The target was an AsnC family transcriptional regulator from Rhizobium fredii.

Target sequence: MKPIFVQLQCAPGRTYEVADEIYRKEIVSEMYSTSGDYDLLLKIYVEEGQDIGKFINDNIASVPGISRSLTTLTFNAF

Starting nanobody, numbered sequentially along its chain: QVQLVETGGGLVQAGGSLRLSCAASGNIFSFNSMGWYRQAPGKQRELVAAIYNNGRTKYADSVQGRFTISRDNAKNAVYLQMNSLTPEDTAVYFCNALSWDRRTGILISDYWGQGTQVTVSS

Predicted starting complex, target first:
């Protein structure tokens, strides 16, 4: 399994409800609130061969209150 | 300190109904959300239903249309009406409540009840 990282920009005042809903899906290894252009950083482990686009659409993009998302795939840990 | 207490589990025949209740006791504060999870032997725990402060609800696909979650905010209580039960619904059902610190974005509480057994016979 390899991690992917997802950054979420949330509608004003809605970061906690977005975080709560994603937390309940029990799919996230780590979740952080962040400064800057994004409000949340998620670390998610995915299985080899998993359709990451479908996974994100089904579990993340469907959550109300998300304005923007950015998914970062990983290749190697140093 | 908060304790979550589930009631309403038991044995029921297929096609029957049960109503689960979960109430918070102790130092009671408003939670951001409350929900029901279930775990059958040898399976991963799964979210069954959740209800949020704004009244929005979410359901697992397998229970959509058969189960209804509701909340009494004054009592910090959550209910699960379970209709048209099938043997596949047999599991331990857990109540869960979450709260977040709005100032820091940190998860304050992730409370779980001890669970209540639901058994659906054919």
């Amino acid at each position: 399994m390899k991690p992917i990282f997802v950054q979420l920009q949330c509608a004003p005042g809605r970061t906690y409800e977005v975080a709560d809903e994603i937390y309940r899906k029990e799919i996230v290894s780590e979740m952080y609130s962040t400064s800057g252009d994004y409000d949340l950083l998620l670390k998610i482990y995915v299985e080899e061969g998993q359709d990451i686009g479908k996974f994100i659409n089904d579990n993340i993009a469907s959550v109300p209150g998300i304005s923007r998302s950015l998914t970062t795939l990983t290749f190697n840990a140093f | 300190q908060v304790q979550l207490v589930e009631t309403g589990g038991g044995l029921v025949q297929a096609g029957g109904s049960l109503r689960l209740s979960c109430a918070a006791s102790g130092n009671i504060f408003s939670f951001n959300s409350m929900g029901w999870y279930r775990q059958a032997p040898g399976k991963q725990r799964e979210l069954v239903a959740a209800i949020y402060n704004n009244g929005r609800t979410k359901y697992a696909d397998s229970v959509q249309g058969r189960f209804t979650i509701s909340r009494d905010n004054a009592k910090n209580a959550v209910y699960l009406q379970m209709n048209s039960l099938t043997p596949e619904d047999t599991a331990v059902y857990f109540c869960n409540a979450l709260s977040w610190d709005r100032r820091t974005g940190i998860l304050i509480s992730d409370y779980w009840g001890q669970g209540t057994q639901v058994t659906v016979s054919s």

The structures and binding outcomes here are all computed predictions, with no affinity measurements behind them.

Once Tyr52→Arg was made, the nanobody was predicted to grip the target far more loosely than the starting design did. The CDR2 tyrosine had rested against the target's Asp20 and Glu21, and the variant had no reliable bound structure. An arginine beside two acids looks attractive, so the contacts alone did not explain the loss.

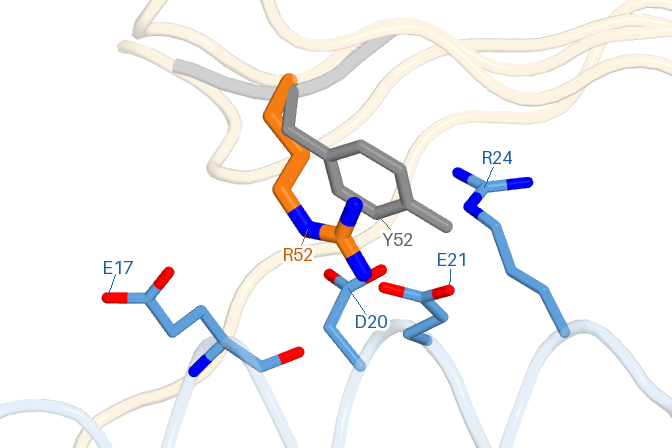
Tyr52→Arg overlaid on the earlier pose near target Glu17, Asp20, Glu21 and Arg24, with the old side chain gray, the new one orange and target residues blue. Only one of the repeated predictions is pictured each time, with dashes for its possible hydrogen bonds; some don't hold up in repeat predictions, and the text doesn't count them.

Engineered into the starting design, Arg56→Phe + Arg102→Leu + Gly105→Met preserved predicted binding. In CDR2, Phe56 gave up a salt bridge to the target's Glu21. In CDR3, Leu102 lay against target Tyr16 as the arginine had, and Met105 reached target Thr15 and Tyr16, a patch the glycine had hardly approached. Gains and losses may have cancelled, or each may have mattered little. The starting design stayed.

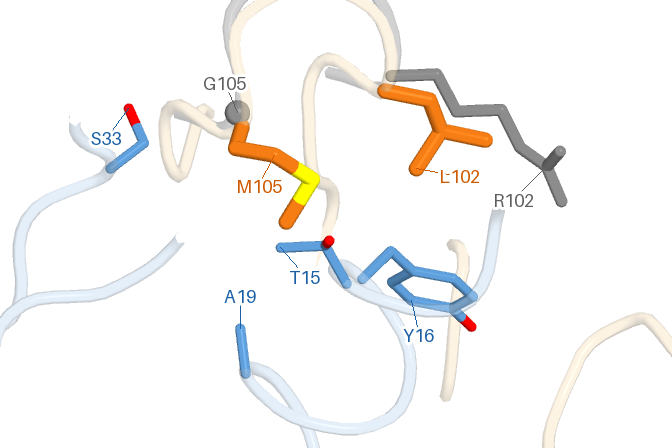
Gly105→Met and Arg102→Leu near target Thr15, Tyr16, Ala19 and Ser33.

Given Gly35→Trp, the model expected diminished binding. This CDR1 glycine only grazed the target's Arg24, and with tryptophan no dependable complex emerged. Glycine has no side chain, so a large ring here probably took up room that Arg24 or the nanobody's own neighbouring residues needed.

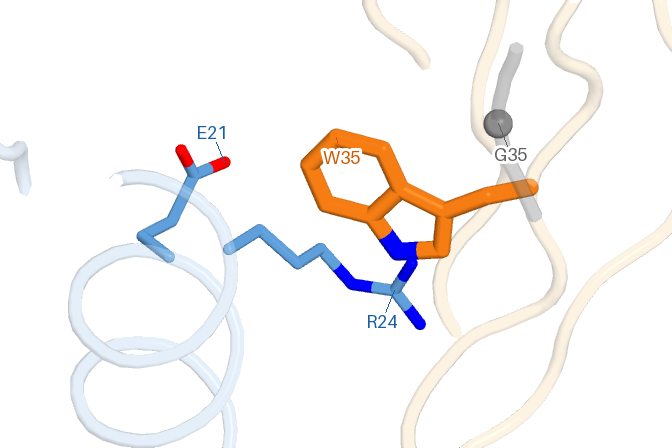
Gly35→Trp near target Glu21 and Arg24.

The Arg56→Gly variant's predicted binding paralleled that of the starting design, which was kept. Removing the side chain erased the salt bridge to target Glu21 and put nothing in its place. That bridge was apparently dispensable, as can happen when water competes for both charges.

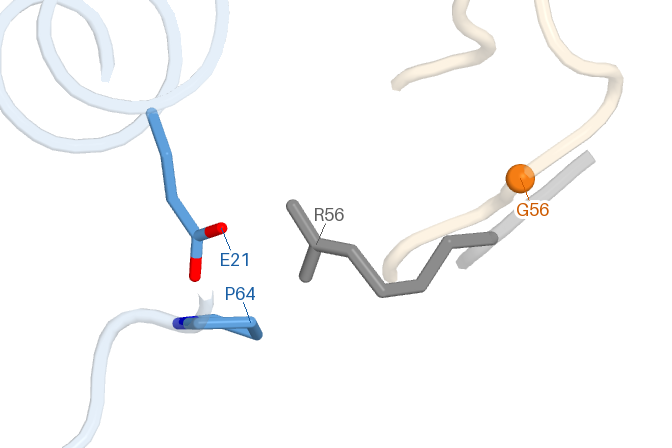
Arg56→Gly near target Glu21 and Pro64.

With Lys58→Asn, the nanobody was expected to hold the target more tightly. The CDR2 lysine had formed a salt bridge with target Glu21, but it also sat close to the target's positive Lys25. The shorter, neutral asparagine hydrogen-bonded to Glu21 without that repulsion, which may explain the gain. Nearby, the nanobody's Tyr52 now leaned on target Arg24, and its Arg56 on Glu21. This became the best design so far.

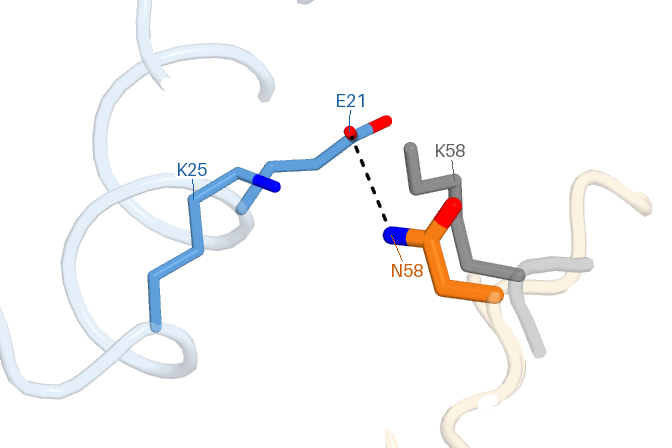
Lys58→Asn near target Glu21 and Lys25.

Introduced into that design, Ser33→Leu + Ala50→Asp + Leu98→Ile sharply loosened predicted binding, leaving no trustworthy pose. The nanobody's Ser33, in CDR1, had hydrogen-bonded to target Asp20 and Arg24, which a leucine side chain cannot do. Ala50 in CDR2 had brushed Arg24, and Leu98 in CDR3 had nestled against target Tyr23 and Arg24. Losing the serine hydroxyl was a plausible cause, but all three changes bordered the same arginine, and none was isolated.

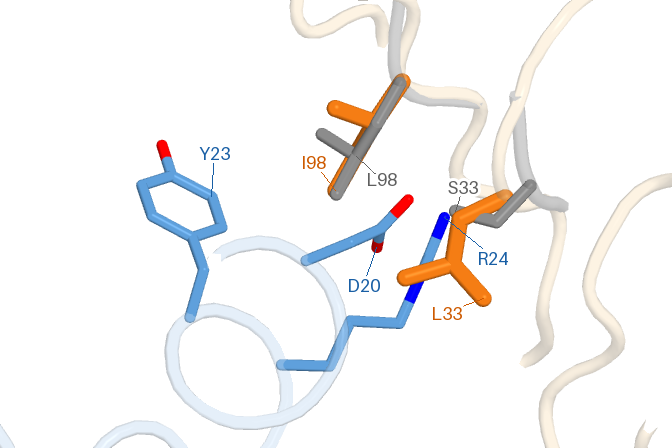
Ser33→Leu and Leu98→Ile overlaid on the earlier pose near target Asp20, Tyr23 and Arg24.

For Asn58→Lys + Trp100→Gly + Asp110→Gly, the model expected greatly diminished binding and found no convincing complex. The first change undid the earlier gain, and the others stripped two side chains from CDR3. Trp100 had covered the target's Tyr16, Ala19, Asp20 and Tyr23 while hydrogen-bonding to Asp20, and Asp110 had hydrogen-bonded to Tyr23. Glycine could replace neither, and probably made the loop floppier too.

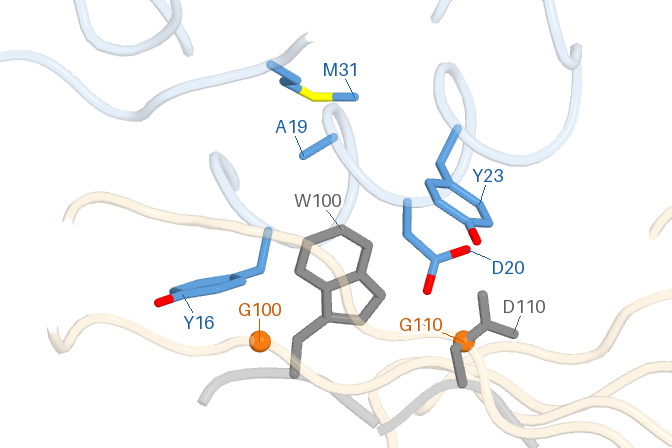
Trp100→Gly and Asp110→Gly near target Tyr16, Ala19, Asp20, Tyr23 and Met31.

The Arg56→Phe + Leu98→Tyr + Arg102→Tyr variant badly underperformed the best design so far in predicted binding, and its placement was uncertain. The nanobody's Arg56 had met target Glu21 and Pro64, and its Arg102 had met target Tyr16, but both had been replaced before without evident harm. Suspicion therefore fell on position 98, where a tyrosine ring may have been too large for the leucine's space beside target Tyr23 and Arg24.

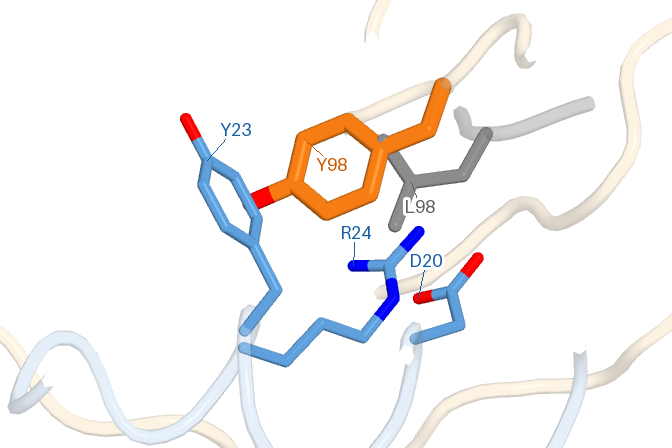
Leu98→Tyr near target Asp20, Tyr23 and Arg24.

Once Gly35→Gln was made, the predicted grip was far looser than that of the best design so far, again without a reliable structure. Glutamine is flexible and could in principle accept a hydrogen bond from target Arg24. Yet both a polar chain and an aromatic ring had now fared poorly here, suggesting that the trouble was lack of space.

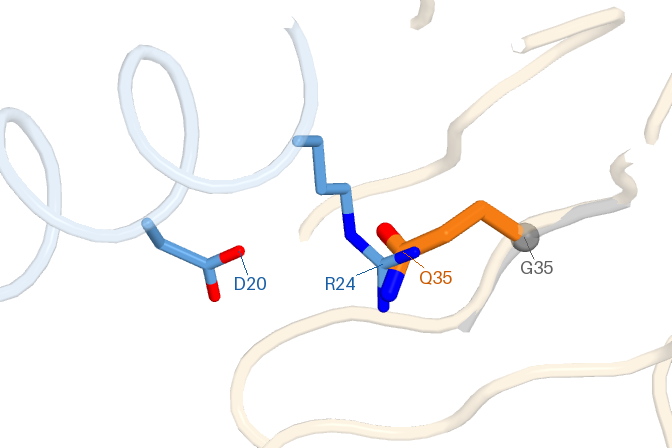
Gly35→Gln overlaid on the earlier pose near target Asp20 and Arg24.

Engineered into the best design so far, Met34→Tyr + Tyr52→Arg + Leu98→Ile tightened predicted binding. Arg52 replaced the tyrosine's packing with a salt bridge to target Asp20, despite lying near the positive Arg24. Ile98 kept the leucine's contacts with target Tyr23 and Arg24, while Tyr34 in CDR1, like the methionine, scarcely reached Arg24. Elsewhere, the nanobody's Asn54 gained a hydrogen bond to target Glu17, and its framework Tyr37 shifted onto Arg24, losing its hold on that residue's backbone and on target Glu26.

Tyr52→Arg alone had been very damaging, so context evidently mattered. Perhaps removing Lys58 had made another positive charge in CDR2 tolerable, or perhaps the accompanying changes helped. All three were carried forward.

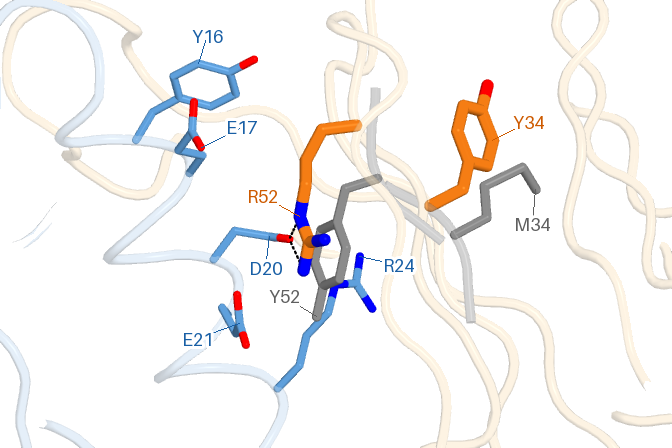
Tyr52→Arg and Met34→Tyr near target Tyr16, Glu17, Asp20, Glu21 and Arg24.

Given Arg56→His + Asn96→Asp + Asp110→Glu, the model expected improved binding. Arg56 had by now been bridging target Glu17 and Glu21, but close to the target's positive Arg14. Histidine hydrogen-bonded to Glu17 without that repulsion. In CDR3, Asp96 turned a hydrogen bond with target Arg24 into a salt bridge, and the longer Glu110 kept the hydrogen bond to target Tyr23 while also lying against it. Better charge matching was a reasonable explanation, though no single change could be credited. This became the best design so far.

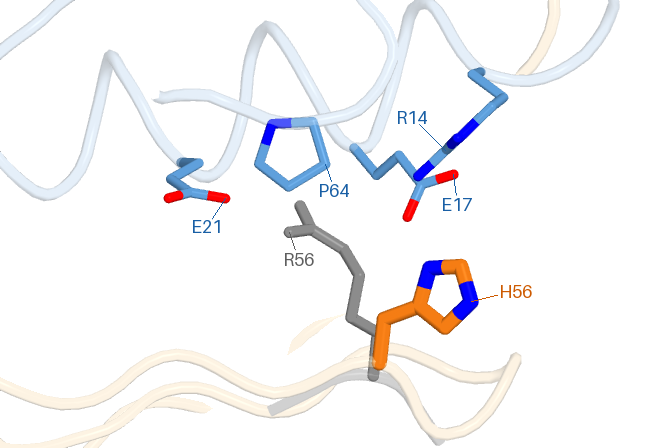
Arg56→His near target Arg14, Glu17, Glu21 and Pro64.

The predicted binding of the Asn32→Leu + Arg52→Trp + Glu110→Ile variant fell far short of that design's, with no credible pose. Asn32 in CDR1 had touched target Tyr16, Arg52 had lain along Tyr16 and Glu17 while pairing with Asp20, and Glu110 had hydrogen-bonded to Tyr23. Three polar side chains became hydrophobic at once, and the added greasy surface apparently could not make up for the lost polar interactions.

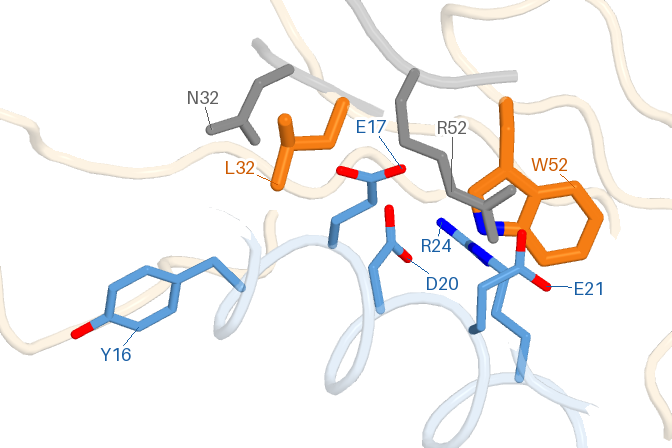
Arg52→Trp and Asn32→Leu near target Tyr16, Glu17, Asp20, Glu21 and Arg24.

With Ile98→His, the nanobody was predicted to grip much more loosely than the best design so far, and it could not be placed with confidence. The isoleucine had pressed against target Tyr23. Histidine is flat and more polar, and probably fitted that spot poorly. This single change strengthened the earlier suspicion about tyrosine, suggesting that position 98 preferred an aliphatic side chain to a ring.

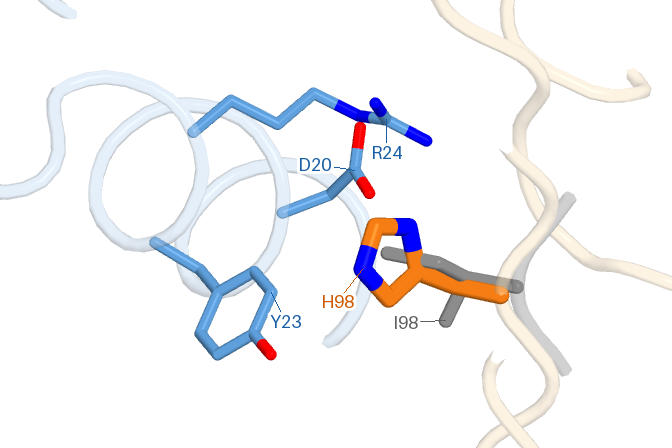
Ile98→His overlaid on the earlier pose near target Asp20, Tyr23 and Arg24.

Built into the best design so far, Asn54→Ser + Asp96→Asn + Trp100→Pro greatly loosened predicted binding and gave no dependable complex. Asn54 had hydrogen-bonded to target Glu17, and Asp96 had supplied a countercharge for target Arg24. Proline could neither span the tryptophan's patch, from target Tyr16 to Tyr23, nor donate its hydrogen bond to Asp20. Since earlier designs had managed with Asn96, the tryptophan seemed the likeliest major loss, though it was never changed alone.

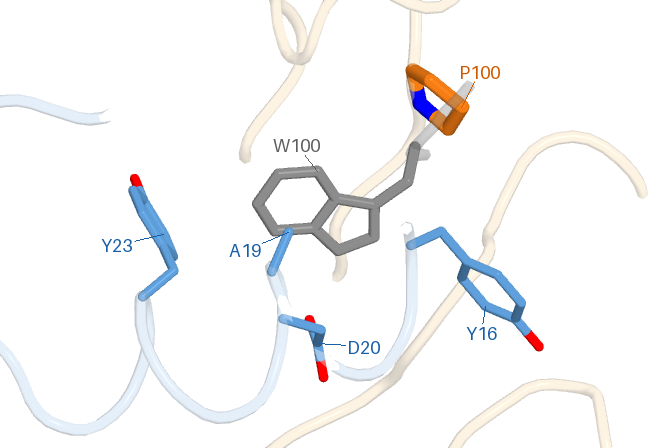
Trp100→Pro overlaid on the earlier pose near target Tyr16, Ala19, Asp20 and Tyr23.

Given Tyr34→Ile, the model expected essentially unaltered binding, and the tyrosine stayed. Both side chains made only glancing contact with target Arg24, as methionine had. Position 34 in a nanobody usually points into the domain's own core, which would explain the indifference. The tyrosine itself therefore seemed inessential to the earlier gain.

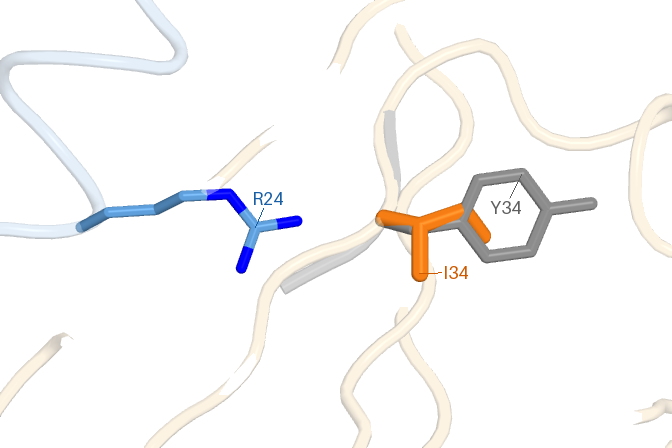
Tyr34→Ile near target Arg24.

The Asn58→Thr + Ile98→Leu + Ile106→Ala variant underperformed the best design so far in predicted binding. Thr58 hydrogen-bonded to target Glu21, where the asparagine had by then simply rested, and Leu98 touched Arg24 as well as Tyr23. However, shortening Ile106 in CDR3 nearly removed its contact with the target's Ser33, on a strand. The nanobody's Arg52 also left target Tyr16 and gained a salt bridge to Glu21. The lost packing may have outweighed the new contacts, but the cause was unresolved.

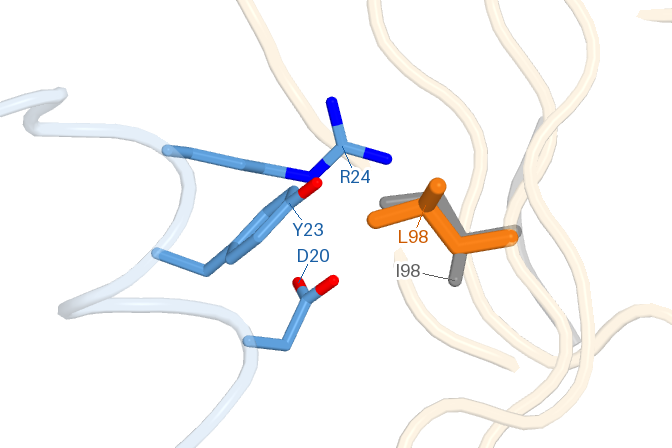
Ile98→Leu near target Asp20, Tyr23 and Arg24.

Once Ala50→Gly was made, the nanobody was predicted to grip about as tightly as the best design so far. The alanine's methyl group had been touching target Arg24, and glycine lost that contact. Neighbours adjusted, with the nanobody's Arg52 moving from target Tyr16 toward Asp20 and its Tyr37 regaining target Glu26. The methyl seemed to matter little, and the change was not kept.

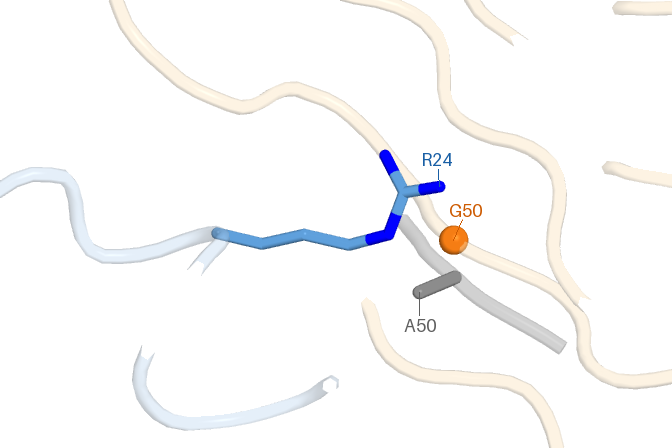
Ala50→Gly near target Arg24.

The best design overall thus carried Met34→Tyr + Tyr52→Arg + Arg56→His + Lys58→Asn + Asn96→Asp + Leu98→Ile + Asp110→Glu. It was predicted to bind far better than the starting nanobody, through a confidently modelled interface.

Final sequence: QVQLVETGGGLVQAGGSLRLSCAASGNIFSFNSYGWYRQAPGKQRELVAAIRNNGHTNYADSVQGRFTISRDNAKNAVYLQMNSLTPEDTAVYFCDAISWDRRTGILISEYWGQGTQVTVSS

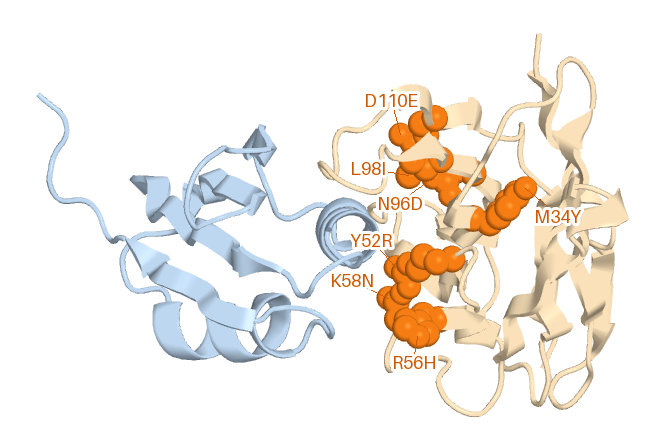
The whole final complex, with the target pale blue, the nanobody pale orange and side chains that differ from the start as orange spheres.

So what did this target want? The predictions favored a binder that covered the helix face from target Tyr16 to Arg24. On its hydrophobic side, that meant a broad, hydrogen-bonding tryptophan at nanobody position 100, with isoleucine or leucine at 98 and Leu107 against target Tyr23. An acid at 110 bonded to the same tyrosine, and Ile106 reached the target's Ser33.

On the charged side, they favored the nanobody's small, polar Ser33 between target Asp20 and Arg24, aspartate at 96 opposite Arg24, and no side chain at 35. Framework Tyr37 and Leu47 flanked that arginine, while Arg45 paired with target Glu26. Facing target Glu17 and Glu21, the best design used largely uncharged polar residues at 54, 56 and 58. Arginine at 52 paired with Asp20, but was favored only alongside other changes.

The predictions argued against bulk at 35, rings at 98 and positive charge beside target Lys25, and, less directly, against losing Trp100 or making the polar contacts hydrophobic. They were fairly indifferent to the changes at 34 and to trimming 50 or 56. Above all, a salt bridge was no guarantee of better predicted binding, and its worth seemed to depend on the charges around it.